# Binding a mostly nonpolar site on type II secretion system protein I

A surface of methionines and leucines with one exposed acid poses a double problem: a binder must cover the nonpolar side chains without stranding the charge. This site on Vibrio type II secretion system protein I is such a surface, approached here with a 90-residue helical minibinder. All structures are computed, and every effect comes from comparing predicted interfaces rather than from measurement.

Target sequence: MFATAAISVIRSVSQHINTVSYLEEKMFAAMVVDNQMANVMLDTGALKAKNGTEELAGRTWYWKVTPVATTQPLLKAFDVSVATAKNASPVVTVRSYVAQ

Starting binder: MIKKLIKKAKSIVEDHYAASSAEEKEIYAIIAEAYIRKILLLALRAKGRLSVEETDELAERLASELAEKIRNGEISAEEVEEFLLYFANN

In silico complex, binder last:
């Protein structure tokens, strides 16, 4: 009796807790950025704009890779940004570089 | 993932030393720093010993220090690889 009722309450509370708070939102968004940035830096292909989603902490995160113009052809800069909804303003954006 | 990034970082440091112009050498140093920073960040996060902010600050500081040694010719590509492998495994 106690265990069954407690499980129902825990699931209801867990669904509300899985709503990402502002600080946790930035933390999880940074993790998604890290994953996608590493993929770009390992990629042997030409740097190009791309986007997608990643499931983390019970929700969908929308990431985008945006090439950034530089004055040096050898230096390829790019931004990885992550938002909580499709086409929303990103909560985190980080820049890095590849030689491709 | 980390081991593949380390291979790329080593190759970029090799390209830094092989480059003939100061401009190209600096570009490879910038890129090497970016790869080194990412490697250190991933390794520190995998260890789970530091806060998110402390991890970012330490990765940035160590990558900057290694990049300066690369610019000054004070560390070889092989030594960078050895450091990063040691760091990733400890």
């Amino acid at each position: 009796m106690f265990a069954t009722a407690a499980i129902s309450v825990i699931r209801s509370v867990s669904q509300h807790i899985n709503t990402v708070s502002y600080l946790e939102e930035k933390m999880f968004a940074a993790m998604v950025v890290d994953n996608q940035m590493a993929n770009v830096m390992l990629d042997t292909g030409a740097l190009k704009a791309k986007n997608g989603t990643e499931e983390l902490a019970g929700r969908t995160w929308y990431w985008k890779v945006t090439p950034v113009a530089t004055t040096q052809p050898l230096l390829k800069a790019f931004d990885v940004s992550v938002a909580t909804a499709k086409n929303a303003s990103p909560v985190v954006t980080v820049r890095s570089y590849v030689a491709q | 993932m980390i081991k593949k990034l380390i291979k790329k970082a080593k190759s970029i440091v090799e390209d830094h030393y092989a480059a003939s112009s100061a401009e190209e050498k600096e570009i490879y140093a910038i890129i090497a720093e970016a790869y080194i920073r990412k490697i250190l960040l991933l390794a520190l996060r995998a260890k789970g010993r530091l806060s998110v902010e402390e991890t970012d600050e330490l990765a940035e500081r160590l990558a900057s220090e290694l990049a300066e040694k690369i610019r000054n010719g004070e560390i070889s590509a092989e030594e960078v690889e050895e450091f990063l492998l040691y760091f990733a495994n400890n």

The target presents Asp34, Met37, Ala38, Met41 and Leu42 on a helix, Leu75 and Val94 to Ala99 on strands, and Gln72 and Leu74 on a loop. The binder's second helix makes most of the contacts, with its first helix alongside. Each design is built on, and compared with, the current lead, initially the starting binder.

## 1. M1W

M1W is inferior by the score and is set aside. The binder's N-terminal methionine rests on target Ala38, while tryptophan also reaches target Asn35 and Leu42. The wider contact does not account for the decline.

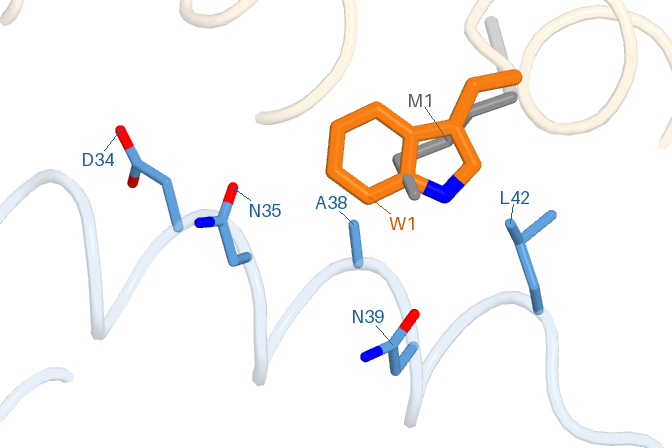
M1W near target Asn35, Ala38 and Leu42, with the old side chain gray, the new one orange and target residues blue. Only one of the repeated predictions is pictured each time, with dashes for its possible hydrogen bonds; the text goes by what most predictions agree on, which may be fewer bonds.

## 2. K38R

K38R, in helix 2, is expected to help and becomes the current lead. Like lysine, arginine forms a salt bridge with target Asp34 and lies against target Met37 and Met41. Binder Leu42 and Arg45 now also pack against that aspartate, and Arg45 hydrogen-bonds to the backbone of target Ala30. The broader guanidinium group may seat this stretch of helix better.

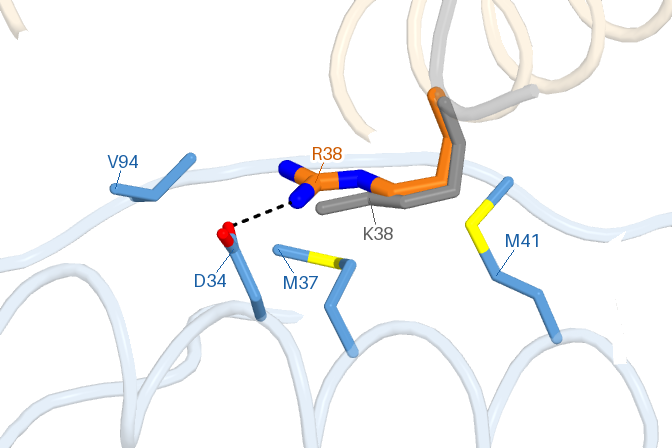
K38R with target Asp34, Met37, Met41 and Val94.

## 3. A34D + L42E

A34D + L42E is far inferior by the score, and no reliable binding mode emerges. In the current lead, binder Ala34 touches target Tyr97 and binder Leu42 touches target Asp34. Placing carboxylates against an aromatic ring and another acid is plausibly costly, although their shares cannot be separated.

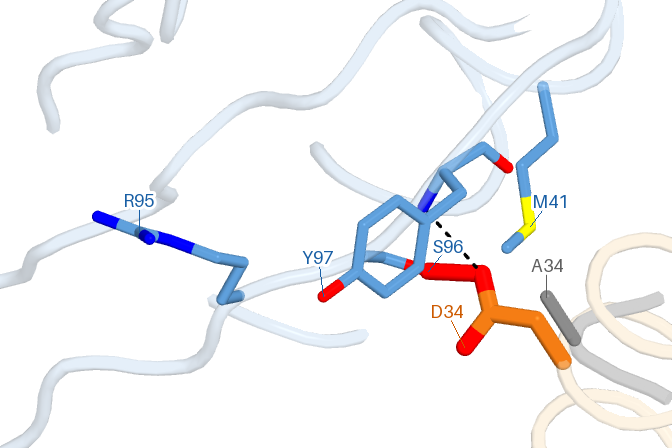
A34D with target Met41, Arg95, Ser96 and Tyr97.

## 4. E24D + I31V

E24D + I31V is superior by the score and is carried forward. Binder Glu24 had no consistent partner, whereas aspartate grazes target Leu74. Valine at 31 keeps target Val98 and Ala99 but exchanges Leu75 for Tyr97. Binder Tyr28 gains target Ala99 and Glu23 meets target Gln72, while Arg45 loses its backbone hydrogen bond. Shorter side chains may let helix 2 settle closer, but neither mutation can be credited alone.

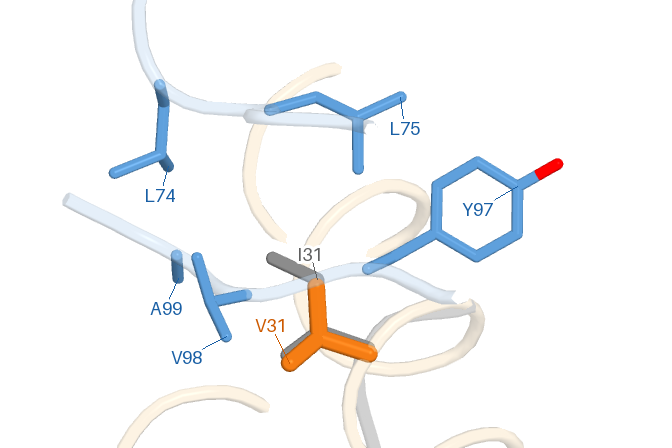
I31V with target Leu74, Leu75 and Tyr97 to Ala99.

## 5. Y28N

Y28N is expected to hurt greatly. The tyrosine in helix 2 covers target Leu74 and Ala99, but asparagine finds no lasting contact, and binder Ile27 also leaves Leu74. New contacts with target Leu75 and Met27 do not compensate, suggesting that this patch needs a large nonpolar face.

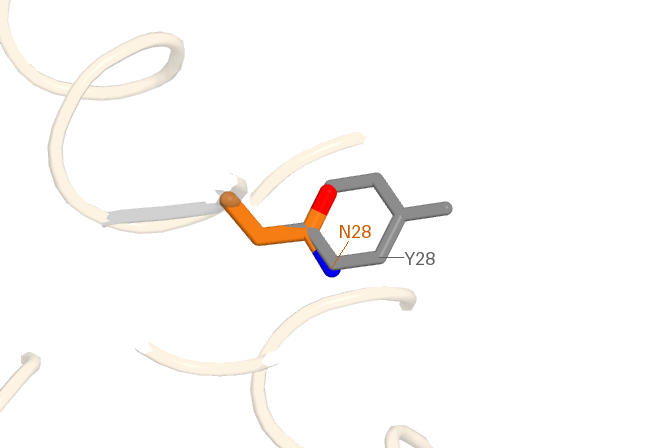
Y28N, with the old binder superposed on the new pose and no target residue near enough to draw.

## 6. A34E

With A34E, the design is inferior by the score. Glutamate keeps alanine's contact with target Tyr97 and adds a hydrogen bond to target Ser96, but binder Ile30 loses Tyr97. One hydrogen bond probably cannot repay crowding the ring and partly burying a charge.

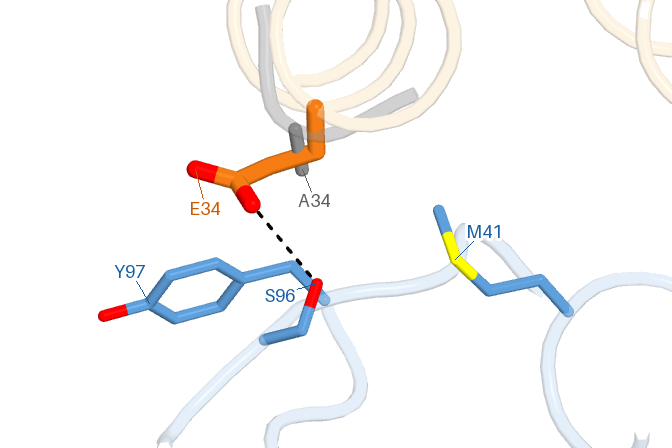
A34E with target Met41, Ser96 and Tyr97.

## 7. L42D

L42D is expected to hurt. Where the binder's leucine lay against target Asp34, a second negative charge now sits close by. Repulsion is the likely cause, and may also have contributed when glutamate occupied this position.

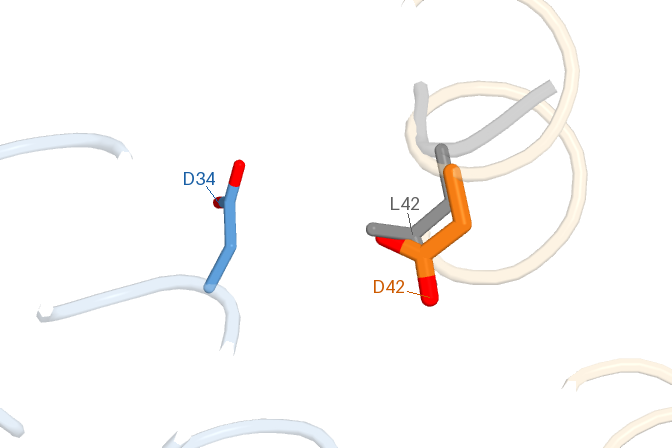
L42D beside target Asp34.

## 8. Y28W

Y28W leaves the score essentially unchanged, so tyrosine stays. Tryptophan covers the same target Leu74 and Ala99, and binder Val52 picks up target Met27. Set beside the asparagine result, this points to the aromatic surface, rather than the hydroxyl, as what matters.

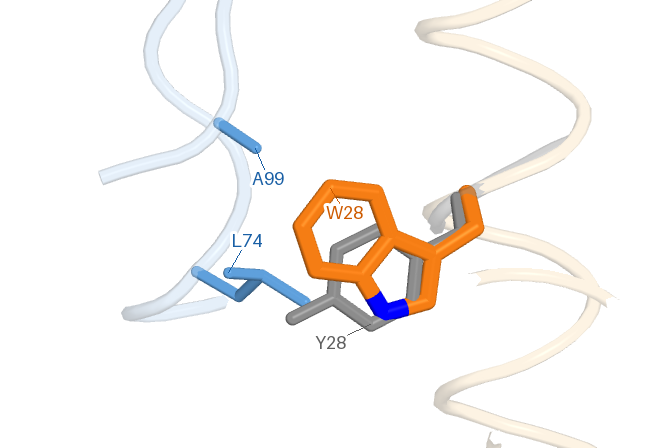
Y28W with target Leu74 and Ala99.

## 9. Y35K + R38A

Y35K + R38A is expected to hurt severely, and the complex cannot be modelled with confidence. Binder Tyr35 had packed against target Met41 and Val98 and hydrogen-bonded to the Met41 backbone, while Arg38 paired with target Asp34. The mutations remove both ring and salt bridge from the middle of helix 2, and either loss could be responsible.

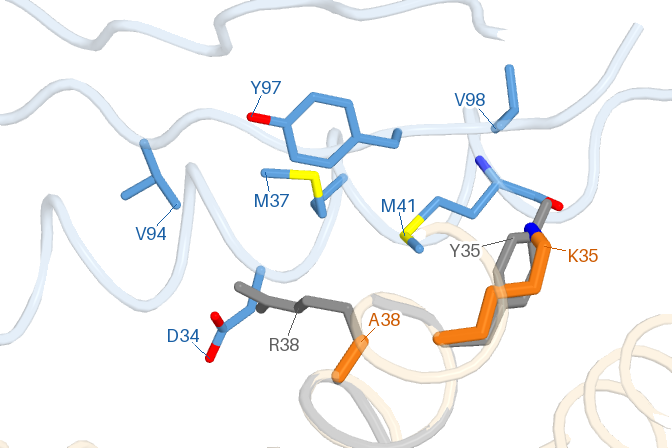
Y35K + R38A superposed on the earlier pose, with target Asp34, Met37, Met41, Val94, Tyr97 and Val98.

## 10. I6R + I27V

Superior by the score, I6R + I27V becomes the current lead. Position 6, in helix 1, has no regular target contact before or after. Valine at 27 retains isoleucine's partners, target Gln72, Leu74 and Leu75. Binder Ile30 gains target Leu75, while Glu23 leaves Gln72. This modest repacking does not reveal which mutation helps.

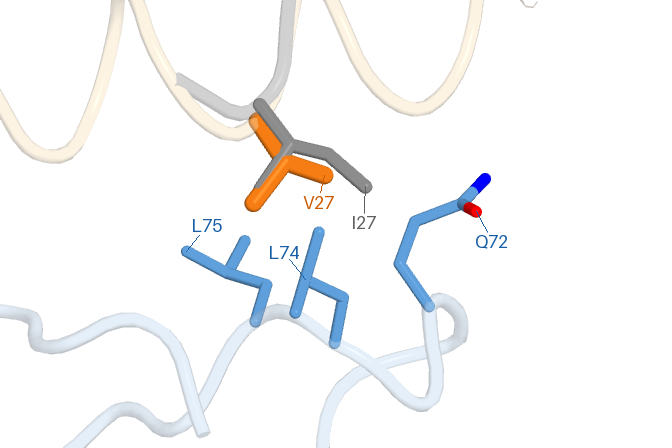
I27V with target Gln72, Leu74 and Leu75.

## 11. E53D

E53D makes no appreciable difference and is not retained. The glutamate in helix 3 had no steady partner, and aspartate forms a salt bridge with target Lys26. An ion pair at the rim may gain little over contact with water.

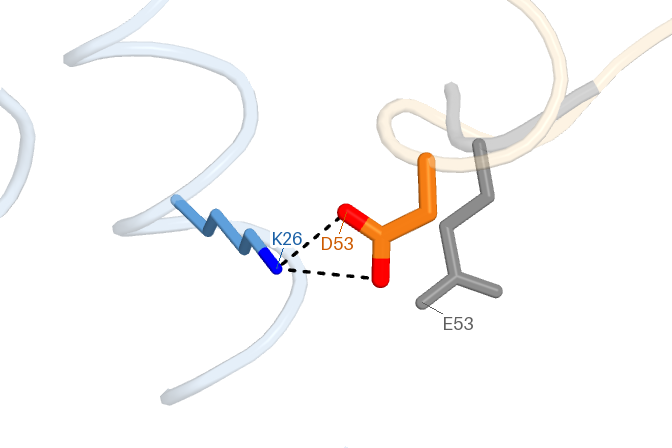
E53D beside target Lys26.

## 12. Y35M + R45L

By the score, Y35M + R45L is far inferior, and its placement on the target is unreliable. Methionine cannot supply the tyrosine's hydrogen bond to target Met41, and leucine cannot replace the salt bridge from Arg45 to target Asp34. Nonpolar bulk seems insufficient for this pair, though neither position is tested alone.

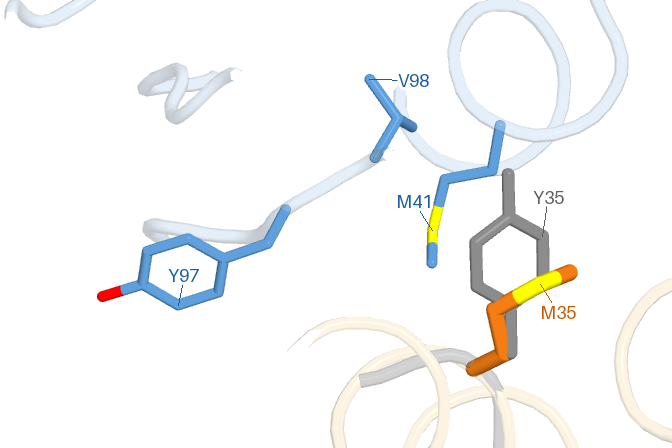
Y35M superposed on the earlier pose, with target Met41, Tyr97 and Val98.

## 13. L41V

L41V is expected to help and joins the current lead. Both leucine and valine at this helix 2 position only brush target Asp34, so the contacts leave the gain unexplained.

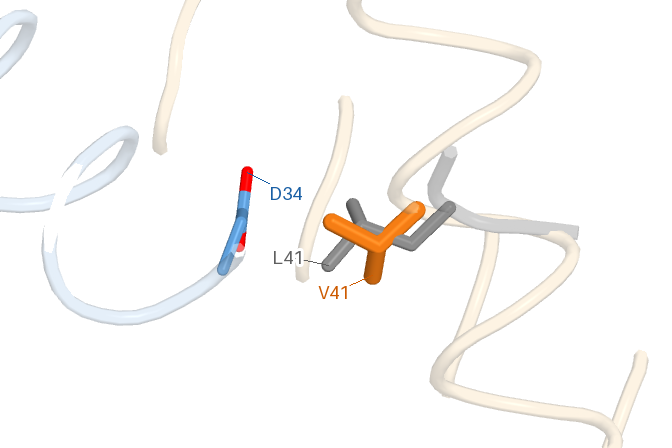
L41V near target Asp34.

## 14. D15K + V27I

D15K + V27I is about level with the current lead, which stands. Position 15, in helix 1, stays clear of the target, and isoleucine at 27 meets the same three residues as valine. Binder Glu23 gains a hydrogen bond to target Gln72, while Asp24 loses target Leu74 and Ile30 loses target Leu75. Either branched residue appears acceptable at 27.

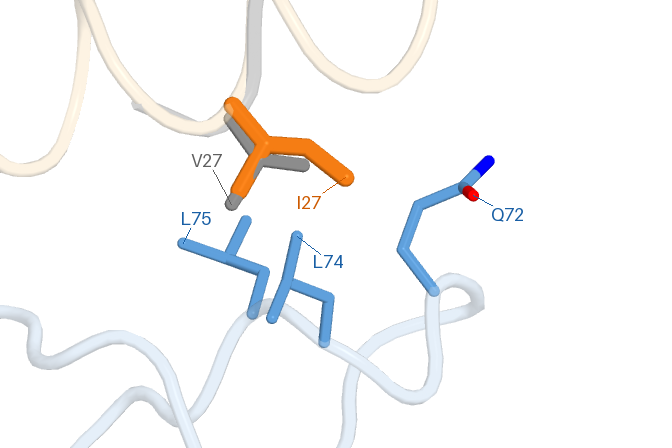
V27I with target Gln72, Leu74 and Leu75.

## 15. V31L

V31L proves inferior by the score. Leucine adds target Leu75 to valine's contacts with Tyr97, Val98 and Ala99. However, binder Tyr28 loses target Leu74 and Ala99, and Asp24 also loses Leu74. The longer side chain seems to prop this end of helix 2 away from the target.

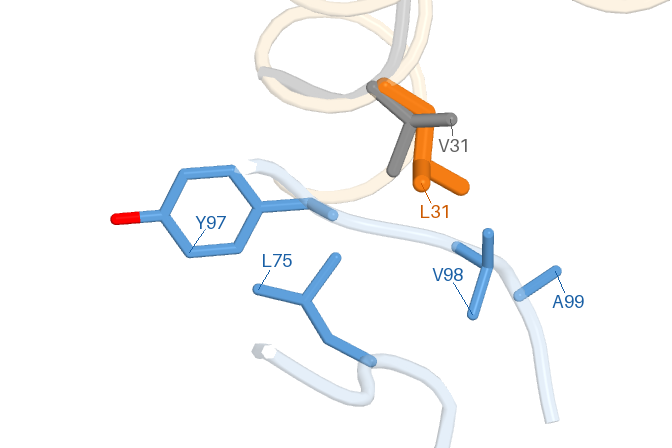
V31L, with the old binder superposed on the new pose, beside target Leu75 and Tyr97 to Ala99.

## 16. L5F

L5F is expected neither to help nor to hurt, and leucine is kept. Phenylalanine extends this helix 1 contact from target Leu42 to Ala38 and Met41, but binder Arg45 no longer packs against target Asp34. The gain and loss may cancel.

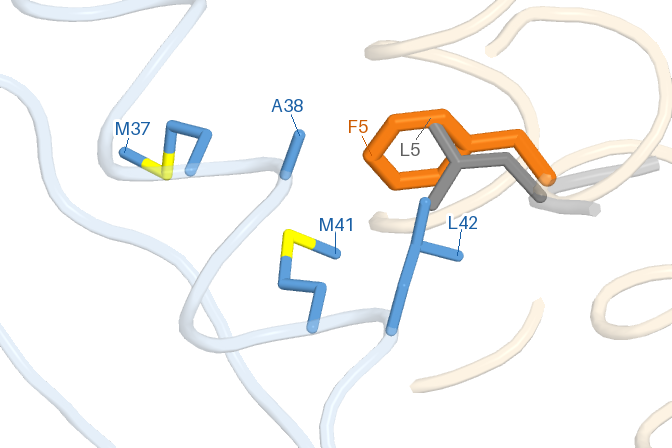
L5F with target Met37, Ala38, Met41 and Leu42.

## 17. D24E + L42W

D24E + L42W scores much like the current lead and is not adopted. Glutamate only skims target Leu74, against which aspartate had packed. Tryptophan takes over leucine's contact with target Asp34, and binder Arg45 loses its packing there. Binder position 42 appears to accept uncharged bulk more readily than an acid.

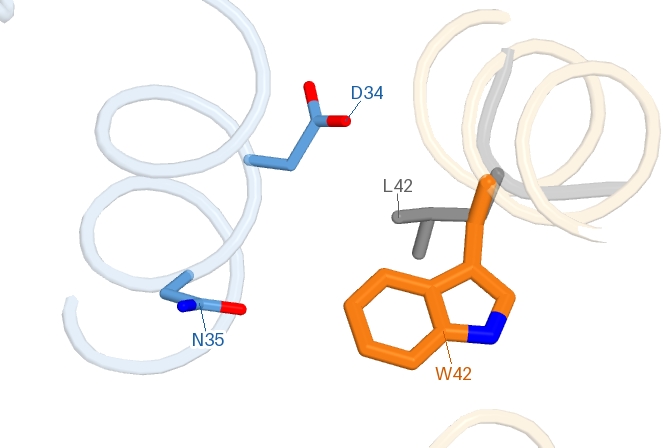
L42W with target Asp34 and Asn35.

## What the target asks of a binder

The best design carries I6R + E24D + I27V + I31V + K38R + L41V. It is far superior to the starting binder by the score, and its interface is predicted with confidence.

Final binder: MIKKLRKKAKSIVEDHYAASSAEDKEVYAIVAEAYIRRILVLALRAKGRLSVEETDELAERLASELAEKIRNGEISAEEVEEFLLYFANN

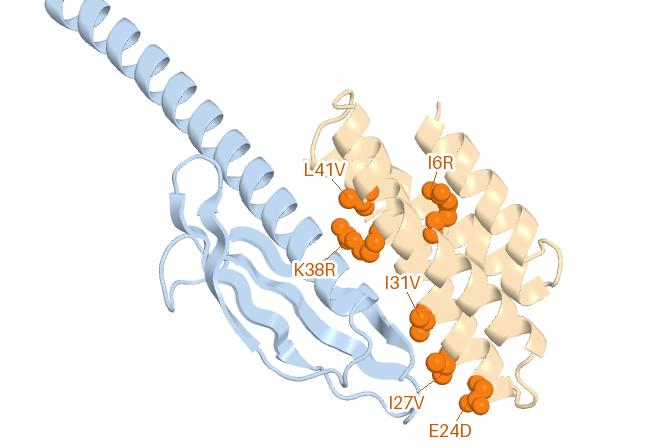
The final complex, with the target pale blue, the binder pale orange and the mutated side chains as orange spheres.

The predictions favor an interface carried by helix 2, with compact nonpolar residues against the target's loop and strands: valine or isoleucine at binder position 27, isoleucine at 30, valine at 31 and alanine at 34. An aromatic ring at 28 should cover target Leu74 and Ala99. Binder Tyr35 supplies packing and a backbone hydrogen bond at target Met41, while Arg38 and Arg45 pair with target Asp34, although these three are removed only in double mutations. Arginine is preferred to lysine at 38, and valine to leucine at 41.

The predictions disfavor acids at binder positions 34 and 42, asparagine at 28, leucine at 31 and tryptophan at 1. Extra contacts at positions 5 and 53 bring no expected benefit, so preserving the fit of helix 2 appears to matter more than enlarging the interface.